# Shaping a nanobody interface on a Bacillales transglycosylase

## The starting design and its footprint

The starting design is a 123-residue nanobody (VHH) that sits against a helical surface of a Bacillales transglycosylase, with its third binding loop, CDR3, reaching across to neighboring strands. The target sequence may represent one domain of the protein.

Target: MKTTCDAGCKKVFTITKFKTKKVKSGIEKTFFRCTHCKYEYVAYYSSAETLKLQKEMRQLHAKMRTGDINNLLKEEALLKAKVKQSMDDARRIAEG

Starting nanobody: QVQLVETGGGLVQAGGSLRLSCVASGGTSSIYIMGWFRQAPGKERDFVAGIRIDDGTTYYQDSVKGRFTISRDNAKNTVYLQMNSLKPEDTAVYYCKAWVRNPFDPFTLDDVWGRGTLVTVSS

A model of the two together, with the target as the first chain:
């Protein structure tokens, strides 16, 4: 994936992988860096609750690949909202 | 990075037909499912129809069954929505969606949305 380093050097760089690092007890950040200036871009923060919800999302997506998606669409939307909320909660802890 | 472009929207009389097209480009081998959603003014975006790319299995919201048909042309990376027997309540912005493999977590799917195409069905 190519992107521009908007917050740093303004050069185009390629995102090849995300890294994960503990920032507080029970809280991790997932991030990448500009290959030129090393400016850090945090994609999201996660907690134990985030990891649990992401596992549930993987199971739901596995069902969607092989089953009837009509009955799973509302469940997917609700679970996405829960994942987002858990990441926002983790970010507040990490920053606060 | 998958991108989606919708075409085929417009104004049509009740009882008429329209065919929507959604062309996918970029990383299209990572698309598992494509589908159509619609959003009428003041309402939430609702599922209309979907198709699984690997085996062609189709899914429909009950209100469109028998009137709408989703199909695909994998050589052109295009999904179609044939809309027949259109009613005024079908008036909405129609959005193409792709469920795409996450390159950093292969067990989850990312959402990719098109910009939408307006369908207006007059009485």
């Amino acid at each position: 994936m190519k992107t521009t380093c908007d917050a740093g050097c303004k050069k185009v760089f390629t995102i090849t992988k995300f890294k994960t690092k503990k920032v507080k007890s029970g809280i991790e950040k997932t991030f990448f860096r500009c290959t030129h200036c090393k400016y850090e871009y945090v994609a999201y923060y996660s907690s134990a609750e985030t990891l649990k919800l992401q596992k549930e999302m993987r199971q739901l997506h596995a069902k969607m690949r092989t089953g009837d998606i009509n009955n799973l669409l509302k469940e997917e939307a609700l679970l996405k909202a829960k994942v987002k909320q858990s990441m926002d909660d983790a970010r507040r802890i990490a920053e606060g | 990075q998958v991108q989606l472009v919708e075409t085929g929207g417009g104004l049509v009389q009740a009882g008429g037909s329209l065919r929507l097209s959604c062309v996918a480009s970029g990383g299209t081998s990572s698309i598992y499912i494509m589908g159509w959603f619609r959003q009428a003014p003041g309402k939430e975006r609702d599922f209309v129809a979907g198709i699984r790319i690997d085996d062609g299995t189709t899914y429909y919201q009950d209100s469109v069954k028998g009137r709408f048909t989703i199909s695909r042309d994998n050589a052109k990376n295009t999904v179609y929505l044939q809309m027949n027997s259109l009613k005024p309540e079908d008036t909405a912005v129609y959005y193409c969606k792709a469920w795409v493999r996450n390159p950093f977590d292969p067990f989850t799917l990312d959402d990719v949305w098109g910009r939408g195409t307006l369908v207006t069905v007059s009485s």

Numbering runs sequentially along each chain, without an antibody numbering scheme. Every structure and outcome here is a computer model's prediction of the interface, and none is a laboratory measurement.

The binder's CDR1, CDR2 and framework gather around target residues Met64 to Leu73, where a helix ends in a loop. CDR3 lies along the target's Arg58 and His61, meets Glu76 and Lys80, and places its own Phe104 by target Met1 and Phe18. Each step applies one or more swaps to the working design, the best binder so far.

## Around the target's Arg65 and Gly67

Step 1 combines Tyr32Asp, Arg52Tyr and Thr108Asp. Tyr32, in CDR1, rests against target Arg65. Arg52, in CDR2, hydrogen-bonds to the target backbone at Arg65 and Gly67, while Thr108, in CDR3, only grazes target Arg58 and His61. Scored against the target, the variant shows a predicted loss in affinity. The model cannot place it reliably, so its new contacts are unknown. Arginine can donate hydrogen bonds to several carbonyls at once, which tyrosine cannot, but any of the swaps could be responsible.

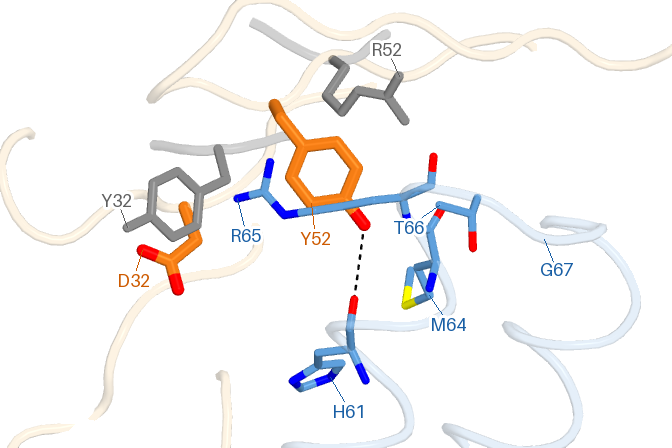
Arg52Tyr and Tyr32Asp near target Met64, Arg65 and Gly67, with old side chains in gray, new ones in orange and target residues in blue. Dashes in these pictures mark polar contacts in a single prediction; the description keeps to bonds found in a majority of the models.

Step 2 makes Phe104Tyr, Thr108Trp and Leu109Pro, all in CDR3. Phe104 lies against target Met1 and Ile15 through Phe18, Thr108 has only its glancing contacts, and Leu109 touches target His61 and hydrogen-bonds to it through the binder backbone. What these swaps produce is weaker predicted binding, with no dependable pose. Proline lacks an amide hydrogen and restricts the backbone, so it may disturb the loop, though the bulky tryptophan is also suspect.

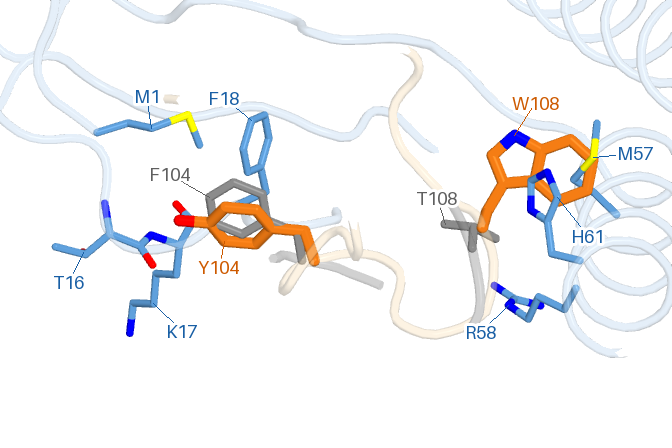
Phe104Tyr and Thr108Trp, overlaid on the earlier pose, near target Met1, Phe18, Arg58 and His61.

Step 3 brings together Tyr32Leu, Tyr59Arg and Phe107Ser. Tyr32 contacts target Arg65, and Phe107, in CDR3, contacts target Arg58. Tyr59, in CDR2, hydrogen-bonds to the backbone of target Gly67 and leans on Asp68 and Ile69. Next to the working design, this variant is predicted to bind worse. Its placement is uncertain, but a charge beside target Ile69 and a much smaller side chain at 107 could each cost nonpolar contact.

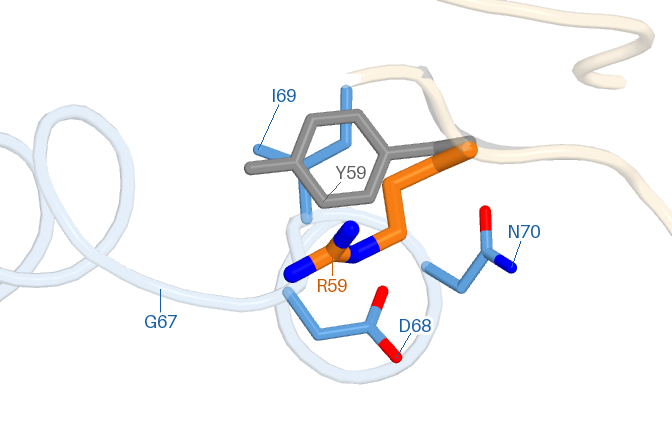
Tyr59Arg, overlaid on the earlier pose, beside target Gly67, Asp68, Ile69 and Asn70.

Step 4 introduces Tyr32Asn, Arg52Gln and Asp111Tyr. The first two replace the residues that meet target Arg65. Asp111, in CDR3, forms a salt bridge with target Lys80 while sitting near the like charge of Glu76. Where these swaps are made, modelled affinity slips, and no clear binding geometry emerges. Neutral tyrosine cannot keep the salt bridge and glutamine has less reach than arginine, so either could contribute. The starting sequence remains the working design.

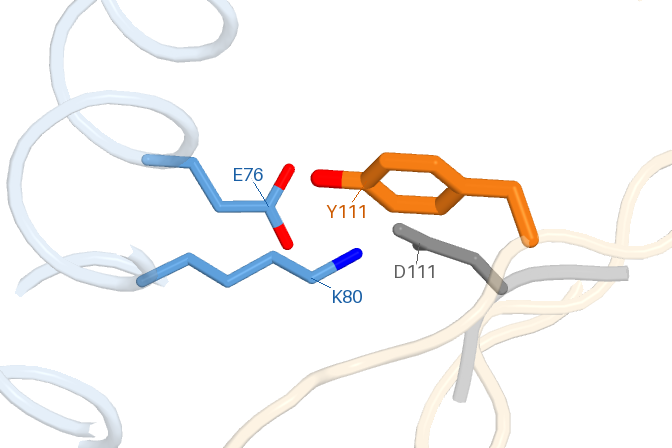
Asp111Tyr beside target Glu76 and Lys80.

## CDR3 and CDR2 along the target's helices

Step 5 is the single swap Thr108Ile, at the position that brushes target Arg58 and His61. The binder carrying it is predicted to outperform the working design. Ile108 now nestles against target Met57 and Arg58. Both threonine and isoleucine branch at the beta carbon, so the swap probably preserves the loop's shape while adding hydrocarbon that suits methionine and the aliphatic stem of arginine. This variant becomes the working design.

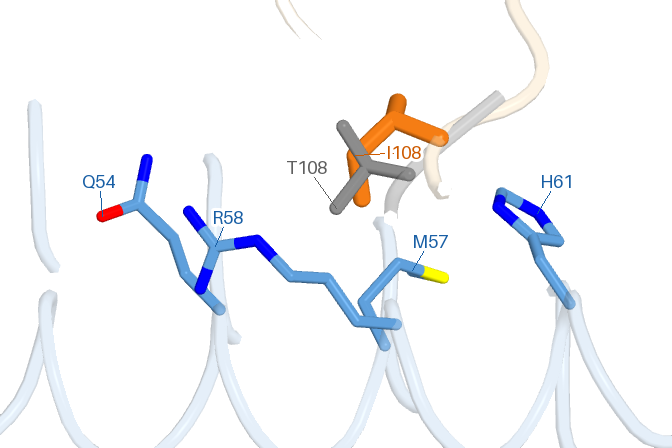
Thr108Ile near target Gln54, Met57, Arg58 and His61.

Step 6 pairs Arg52Leu with Ile108Thr. Arg52 now hydrogen-bonds to the target backbone at Met64, Arg65 and Gly67, and Ile108 touches target Met57 and Arg58. The pair scores as a large predicted loss in affinity, and the model settles on no pose. Reverting 108 gives up the previous gain, but the size of the drop suggests that Arg52 matters too. Carbonyls at the end of a helix are natural partners for arginine, and a leucine side chain cannot bond to them.

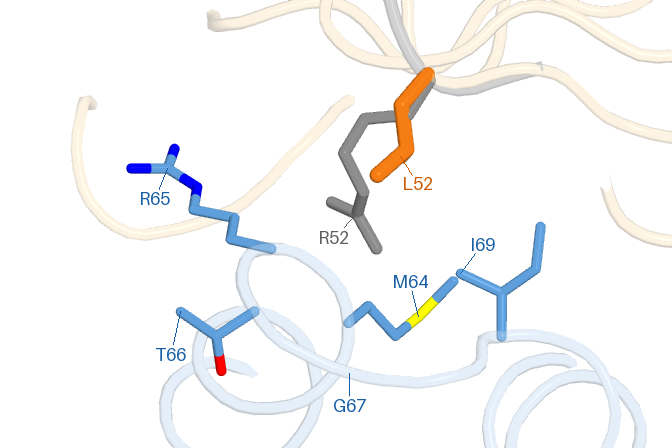
Arg52Leu, overlaid on the earlier pose, near target Met64, Arg65, Gly67 and Ile69.

Step 7 makes Tyr59Phe and Lys97Tyr. The Tyr59 hydroxyl bonds to target Gly67, while Lys97, in CDR3, forms a salt bridge with target Glu76 and lies near Lys80. The result is much weaker predicted binding, without a trustworthy pose. Losing the charge at 97 may leave target Glu76 poorly compensated beside the binder's Asp111, although this pair cannot separate that effect from the change at 59.

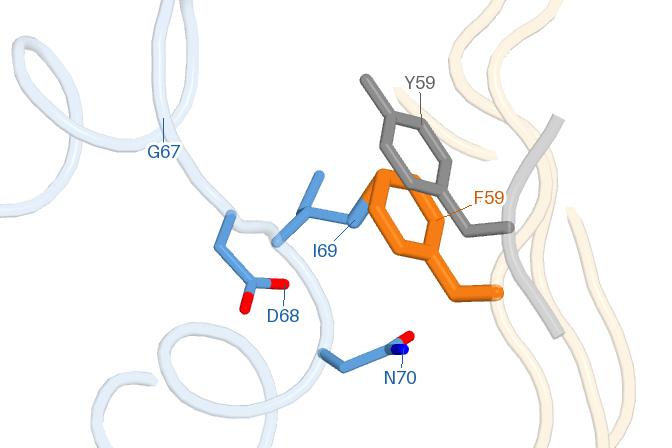
Tyr59Phe beside target Gly67, Asp68, Ile69 and Asn70.

Step 8 changes a run of CDR3 with Pro106Tyr, Phe107Thr and Ile108Val. The Pro106 backbone hydrogen-bonds to target Arg65, Phe107 lies on target Arg58, and Ile108 meets both Met57 and Arg58. Compared with the working design, the variant is expected to bind far worse, and its position is unresolved. Removing a proline while shrinking its neighbors plausibly loosens the loop and thins its contact with the helix.

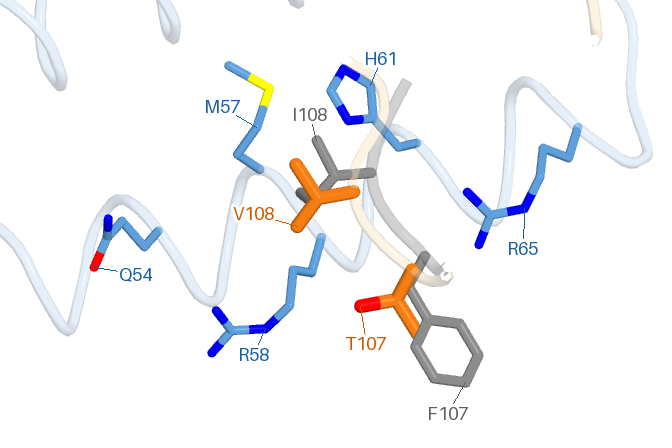
Ile108Val and Phe107Thr near target Met57, Arg58, His61 and Arg65.

Step 9 combines Arg52Asn, Trp99Tyr and Phe107Val. Arg52 holds the target backbone around Arg65, and Phe107 touches target Arg58. Trp99, in CDR3, covers target Met64 and Leu73 and hydrogen-bonds to Glu76. With these swaps, computed affinity falls steeply and no reliable complex appears. Each replacement is smaller than the original, so contact may be lost at several sites together.

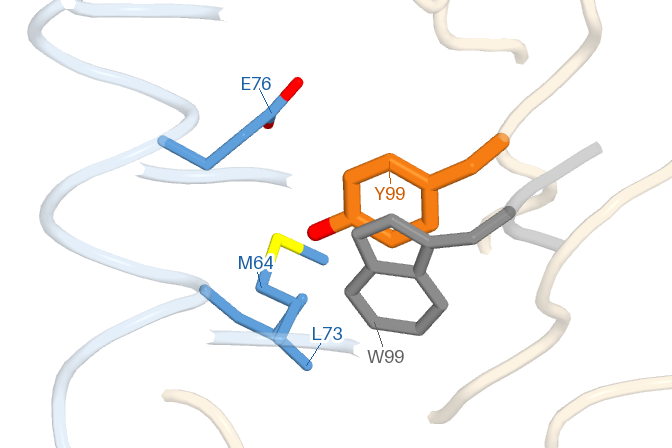
Trp99Tyr near target Met64, Leu73 and Glu76.

Step 10 makes Asp111Arg alone, reversing the charge that lies between its target partner Lys80 and the like-charged Glu76. This binder is predicted to underperform the working design by a wide margin. Although the model offers no firm pose, the loss belongs to this one swap. Arginine might have paired with target Glu76, but it gives up the salt bridge and brings positive charge near target Lys80 and the binder's own Lys97. Those costs appear to dominate.

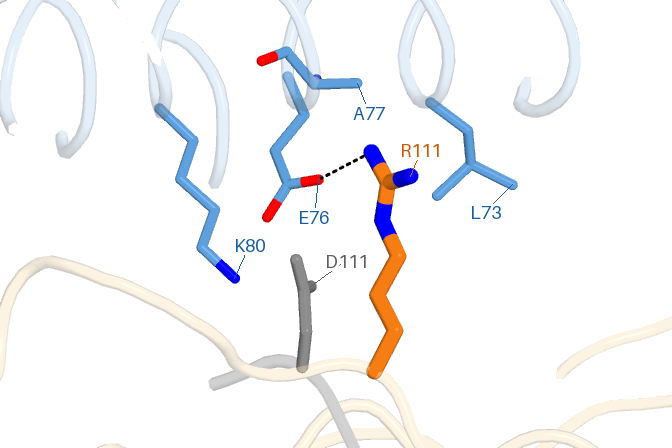
Asp111Arg near target Leu73, Glu76, Ala77 and Lys80.

## The target's Ile69 loop and the flank of CDR3

Step 11 applies Tyr32Phe, Tyr59Phe and Ile108Ala. The tyrosines contact target Arg65 and the Gly67 to Ile69 loop, respectively, and Ile108 contacts target Met57 and Arg58. Against the target, the variant registers a predicted loss in affinity, with its placement in doubt. Alanine removes the bulk that helped in step 5, which could explain the result without either hydroxyl being essential.

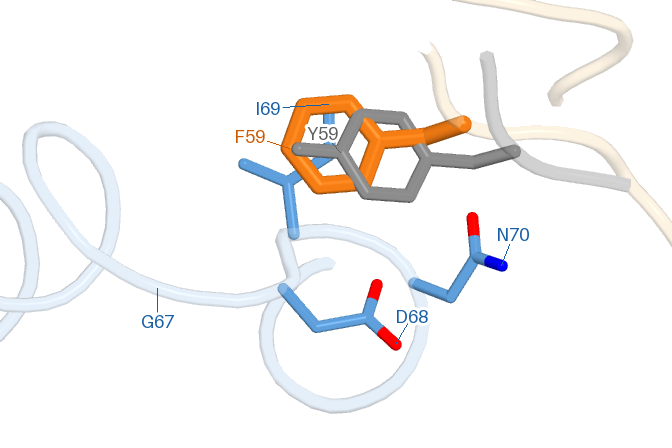
Tyr59Phe with target residues Gly67 through Asn70.

Step 12 pairs Tyr59Leu with Asp105Ile. Tyr59 bonds to target Gly67 and touches Asp68 and Ile69, while Asp105, in CDR3, forms a salt bridge with target Arg58. What the pair produces is much tighter predicted binding, and the pose shifts. Leu59 settles against target Ile69 and Asn70, and Ile105 reaches a different patch, target Tyr44 and Met87.

Elsewhere, binder Pro103 gains contact with target Met1, and Phe104 with target Phe32. Tyr32 leaves target Arg65, Ile33 leaves target Ile69, and Arg52 loses its bond to Gly67 but lies closer along Arg65. Burying nonpolar surface apparently outweighs the polar bonds surrendered, though neither swap can take sole credit. Both carry forward into the working design.

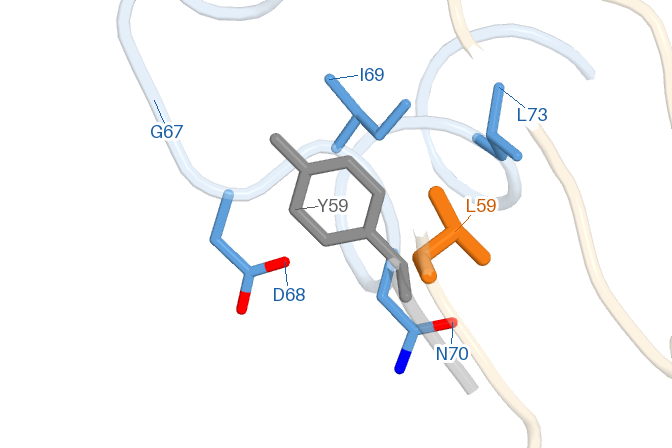
Tyr59Leu near target Gly67, Ile69, Asn70 and Leu73.

## The CDR3 tip and the target's strands

Step 13 makes Phe104Ile and Asp111Trp. Phe104 sits among target Met1, Ile15, Phe18 and Phe32, and Asp111 still pairs with target Lys80. Next to the working design, the variant is predicted to bind far worse, and the model cannot dock it with confidence. As in step 10, losing the acid at 111 may be enough, so this says little about isoleucine at 104.

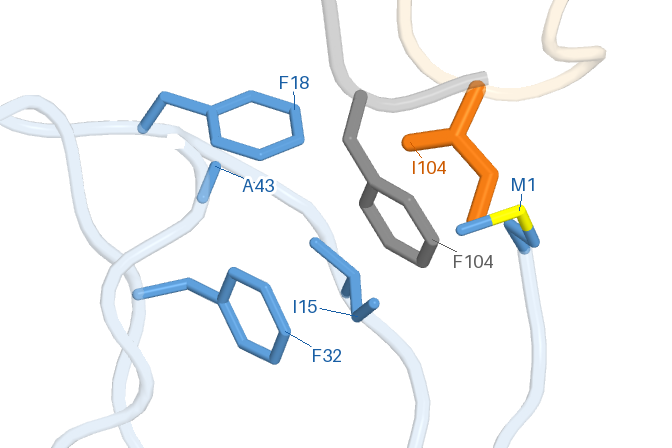
Phe104Ile, overlaid on the earlier pose, among target Met1, Ile15, Phe18 and Phe32.

Step 14 is Phe107Leu, at a residue now lying against target Met57 and Arg58. Where this swap is made, predicted affinity is essentially preserved. Leucine touches the same residues, suggesting that in this pose a sizeable nonpolar side chain serves without an aromatic ring. The working design keeps Phe107.

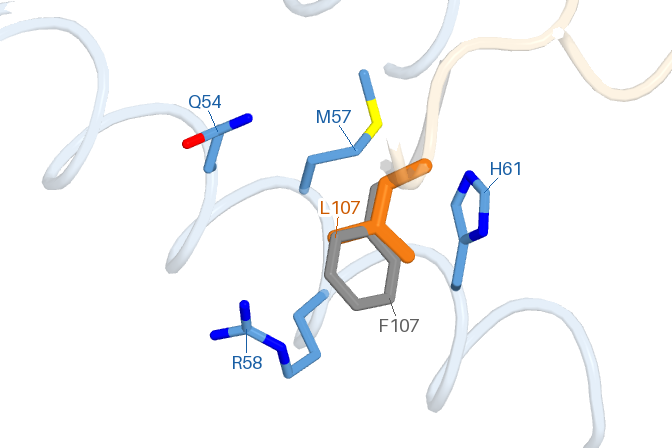
Phe107Leu near target Gln54, Met57, Arg58 and His61.

Step 15 combines Pro106Glu and Leu109Phe. Pro106 rests on target Tyr44, while Leu109 touches target His61 and Glu76 and bonds to Lys80 through its backbone. The resulting binder is expected to fall far short of the working design, and its pose is uncertain. Glutamate trades a rigid, nonpolar ring for a flexible charge, and phenylalanine may crowd the helices, but the two effects cannot be separated.

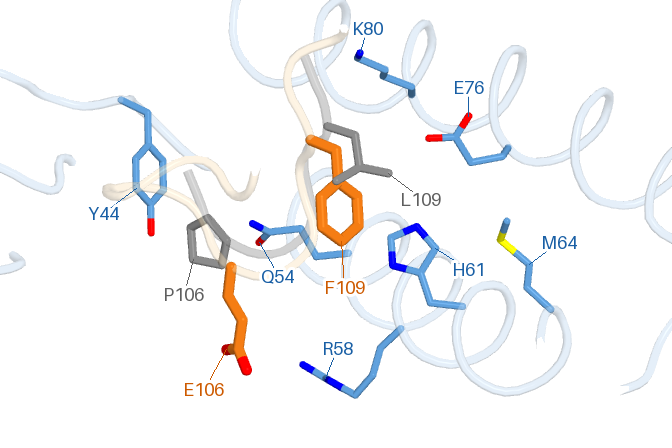
Leu109Phe and Pro106Glu near target Tyr44, His61, Glu76 and Lys80.

Step 16 introduces Tyr32Gln, Trp99His and Ile105Thr. The old residues contact, in turn, target Met64, Leu73, and the Tyr44 and Met87 patch. The variant scores as a large predicted loss in affinity, with no convincing placement. Every swap puts a smaller, more polar side chain against a largely nonpolar partner, a likely shared cause.

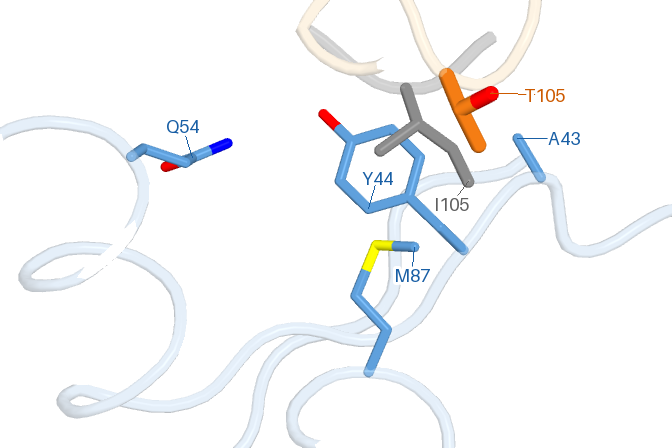
Ile105Thr near target Ala43, Tyr44, Gln54 and Met87.

Step 17 makes Ile53Trp and Asp54Trp in CDR2, together with Phe104Leu. Ile53 has no consistent target contact, Asp54 skims target Arg65, and Phe104 occupies the site formed by target Met1, Ile15, Phe18 and Phe32. Together they produce tighter predicted binding. Trp54 hydrogen-bonds to the backbone of target Arg65, and Leu104 keeps Met1, Phe18 and Phe32. Trp53 still has no steady partner, so contacts reveal no role for it.

Arg52 regains its bond to target Gly67, and Phe107 moves from target Met57 to Tyr44 and Gln54, while Pro106 leaves Tyr44. Firmer anchoring at the helix end may explain the gain, but no swap is isolated. All three enter the working design.

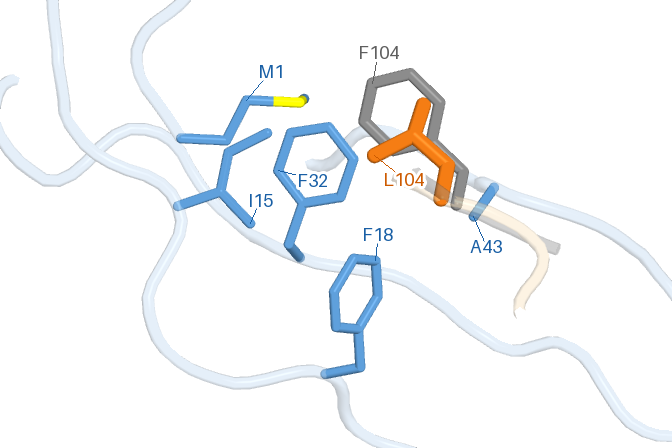
Phe104Leu among target Met1, Ile15, Phe18, Phe32 and Ala43.

## The assembled interface

The step 17 variant is the best design overall, carrying Ile53Trp, Asp54Trp, Tyr59Leu, Phe104Leu, Asp105Ile and Thr108Ile. Its interface is modelled with confidence, and it is predicted to bind far better than the starting nanobody.

Final nanobody: QVQLVETGGGLVQAGGSLRLSCVASGGTSSIYIMGWFRQAPGKERDFVAGIRWWDGTTLYQDSVKGRFTISRDNAKNTVYLQMNSLKPEDTAVYYCKAWVRNPLIPFILDDVWGRGTLVTVSS

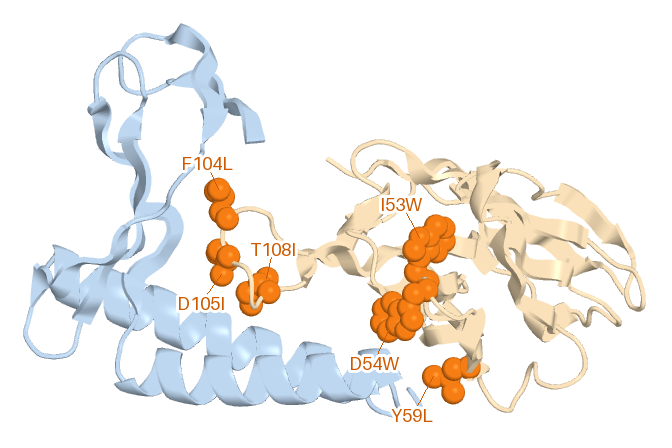
The whole final complex, with the target in pale blue, the binder in pale orange and side chains that differ from the start as orange spheres.

## What this target wants from a binder

The predictions favor a largely nonpolar CDR3. Leucine or phenylalanine at 104 fits against target Met1, Phe18 and Phe32, and isoleucine at 105 covers Tyr44 and Met87. Position 107 suits a large hydrophobic residue, with the final phenylalanine meeting target Tyr44, Gln54, Val83 and Met87. Isoleucine at 108 is the only gain traced to a single swap, although it ends up against target Lys80, Val83 and Lys84, away from its first partners. Binder Leu109 on target His61, Trp99 and Phe47 on target Leu73, and Leu59 on target Ile69 and Asn70 extend this surface.

The favored polar anchors are Arg52 and Trp54, bonding to the target backbone between Met64 and Gly67, and Asp111, paired with target Lys80. Not every polar bond needs keeping, since those of Tyr59 and Asp105 disappear in the largest predicted gain.

The predictions argue most directly against a positive charge at 111. They also discourage replacing Arg52 or Pro106, disturbing Leu109, and putting small or polar residues at 99, 107 or 108, though these warnings rest on swaps made in combination.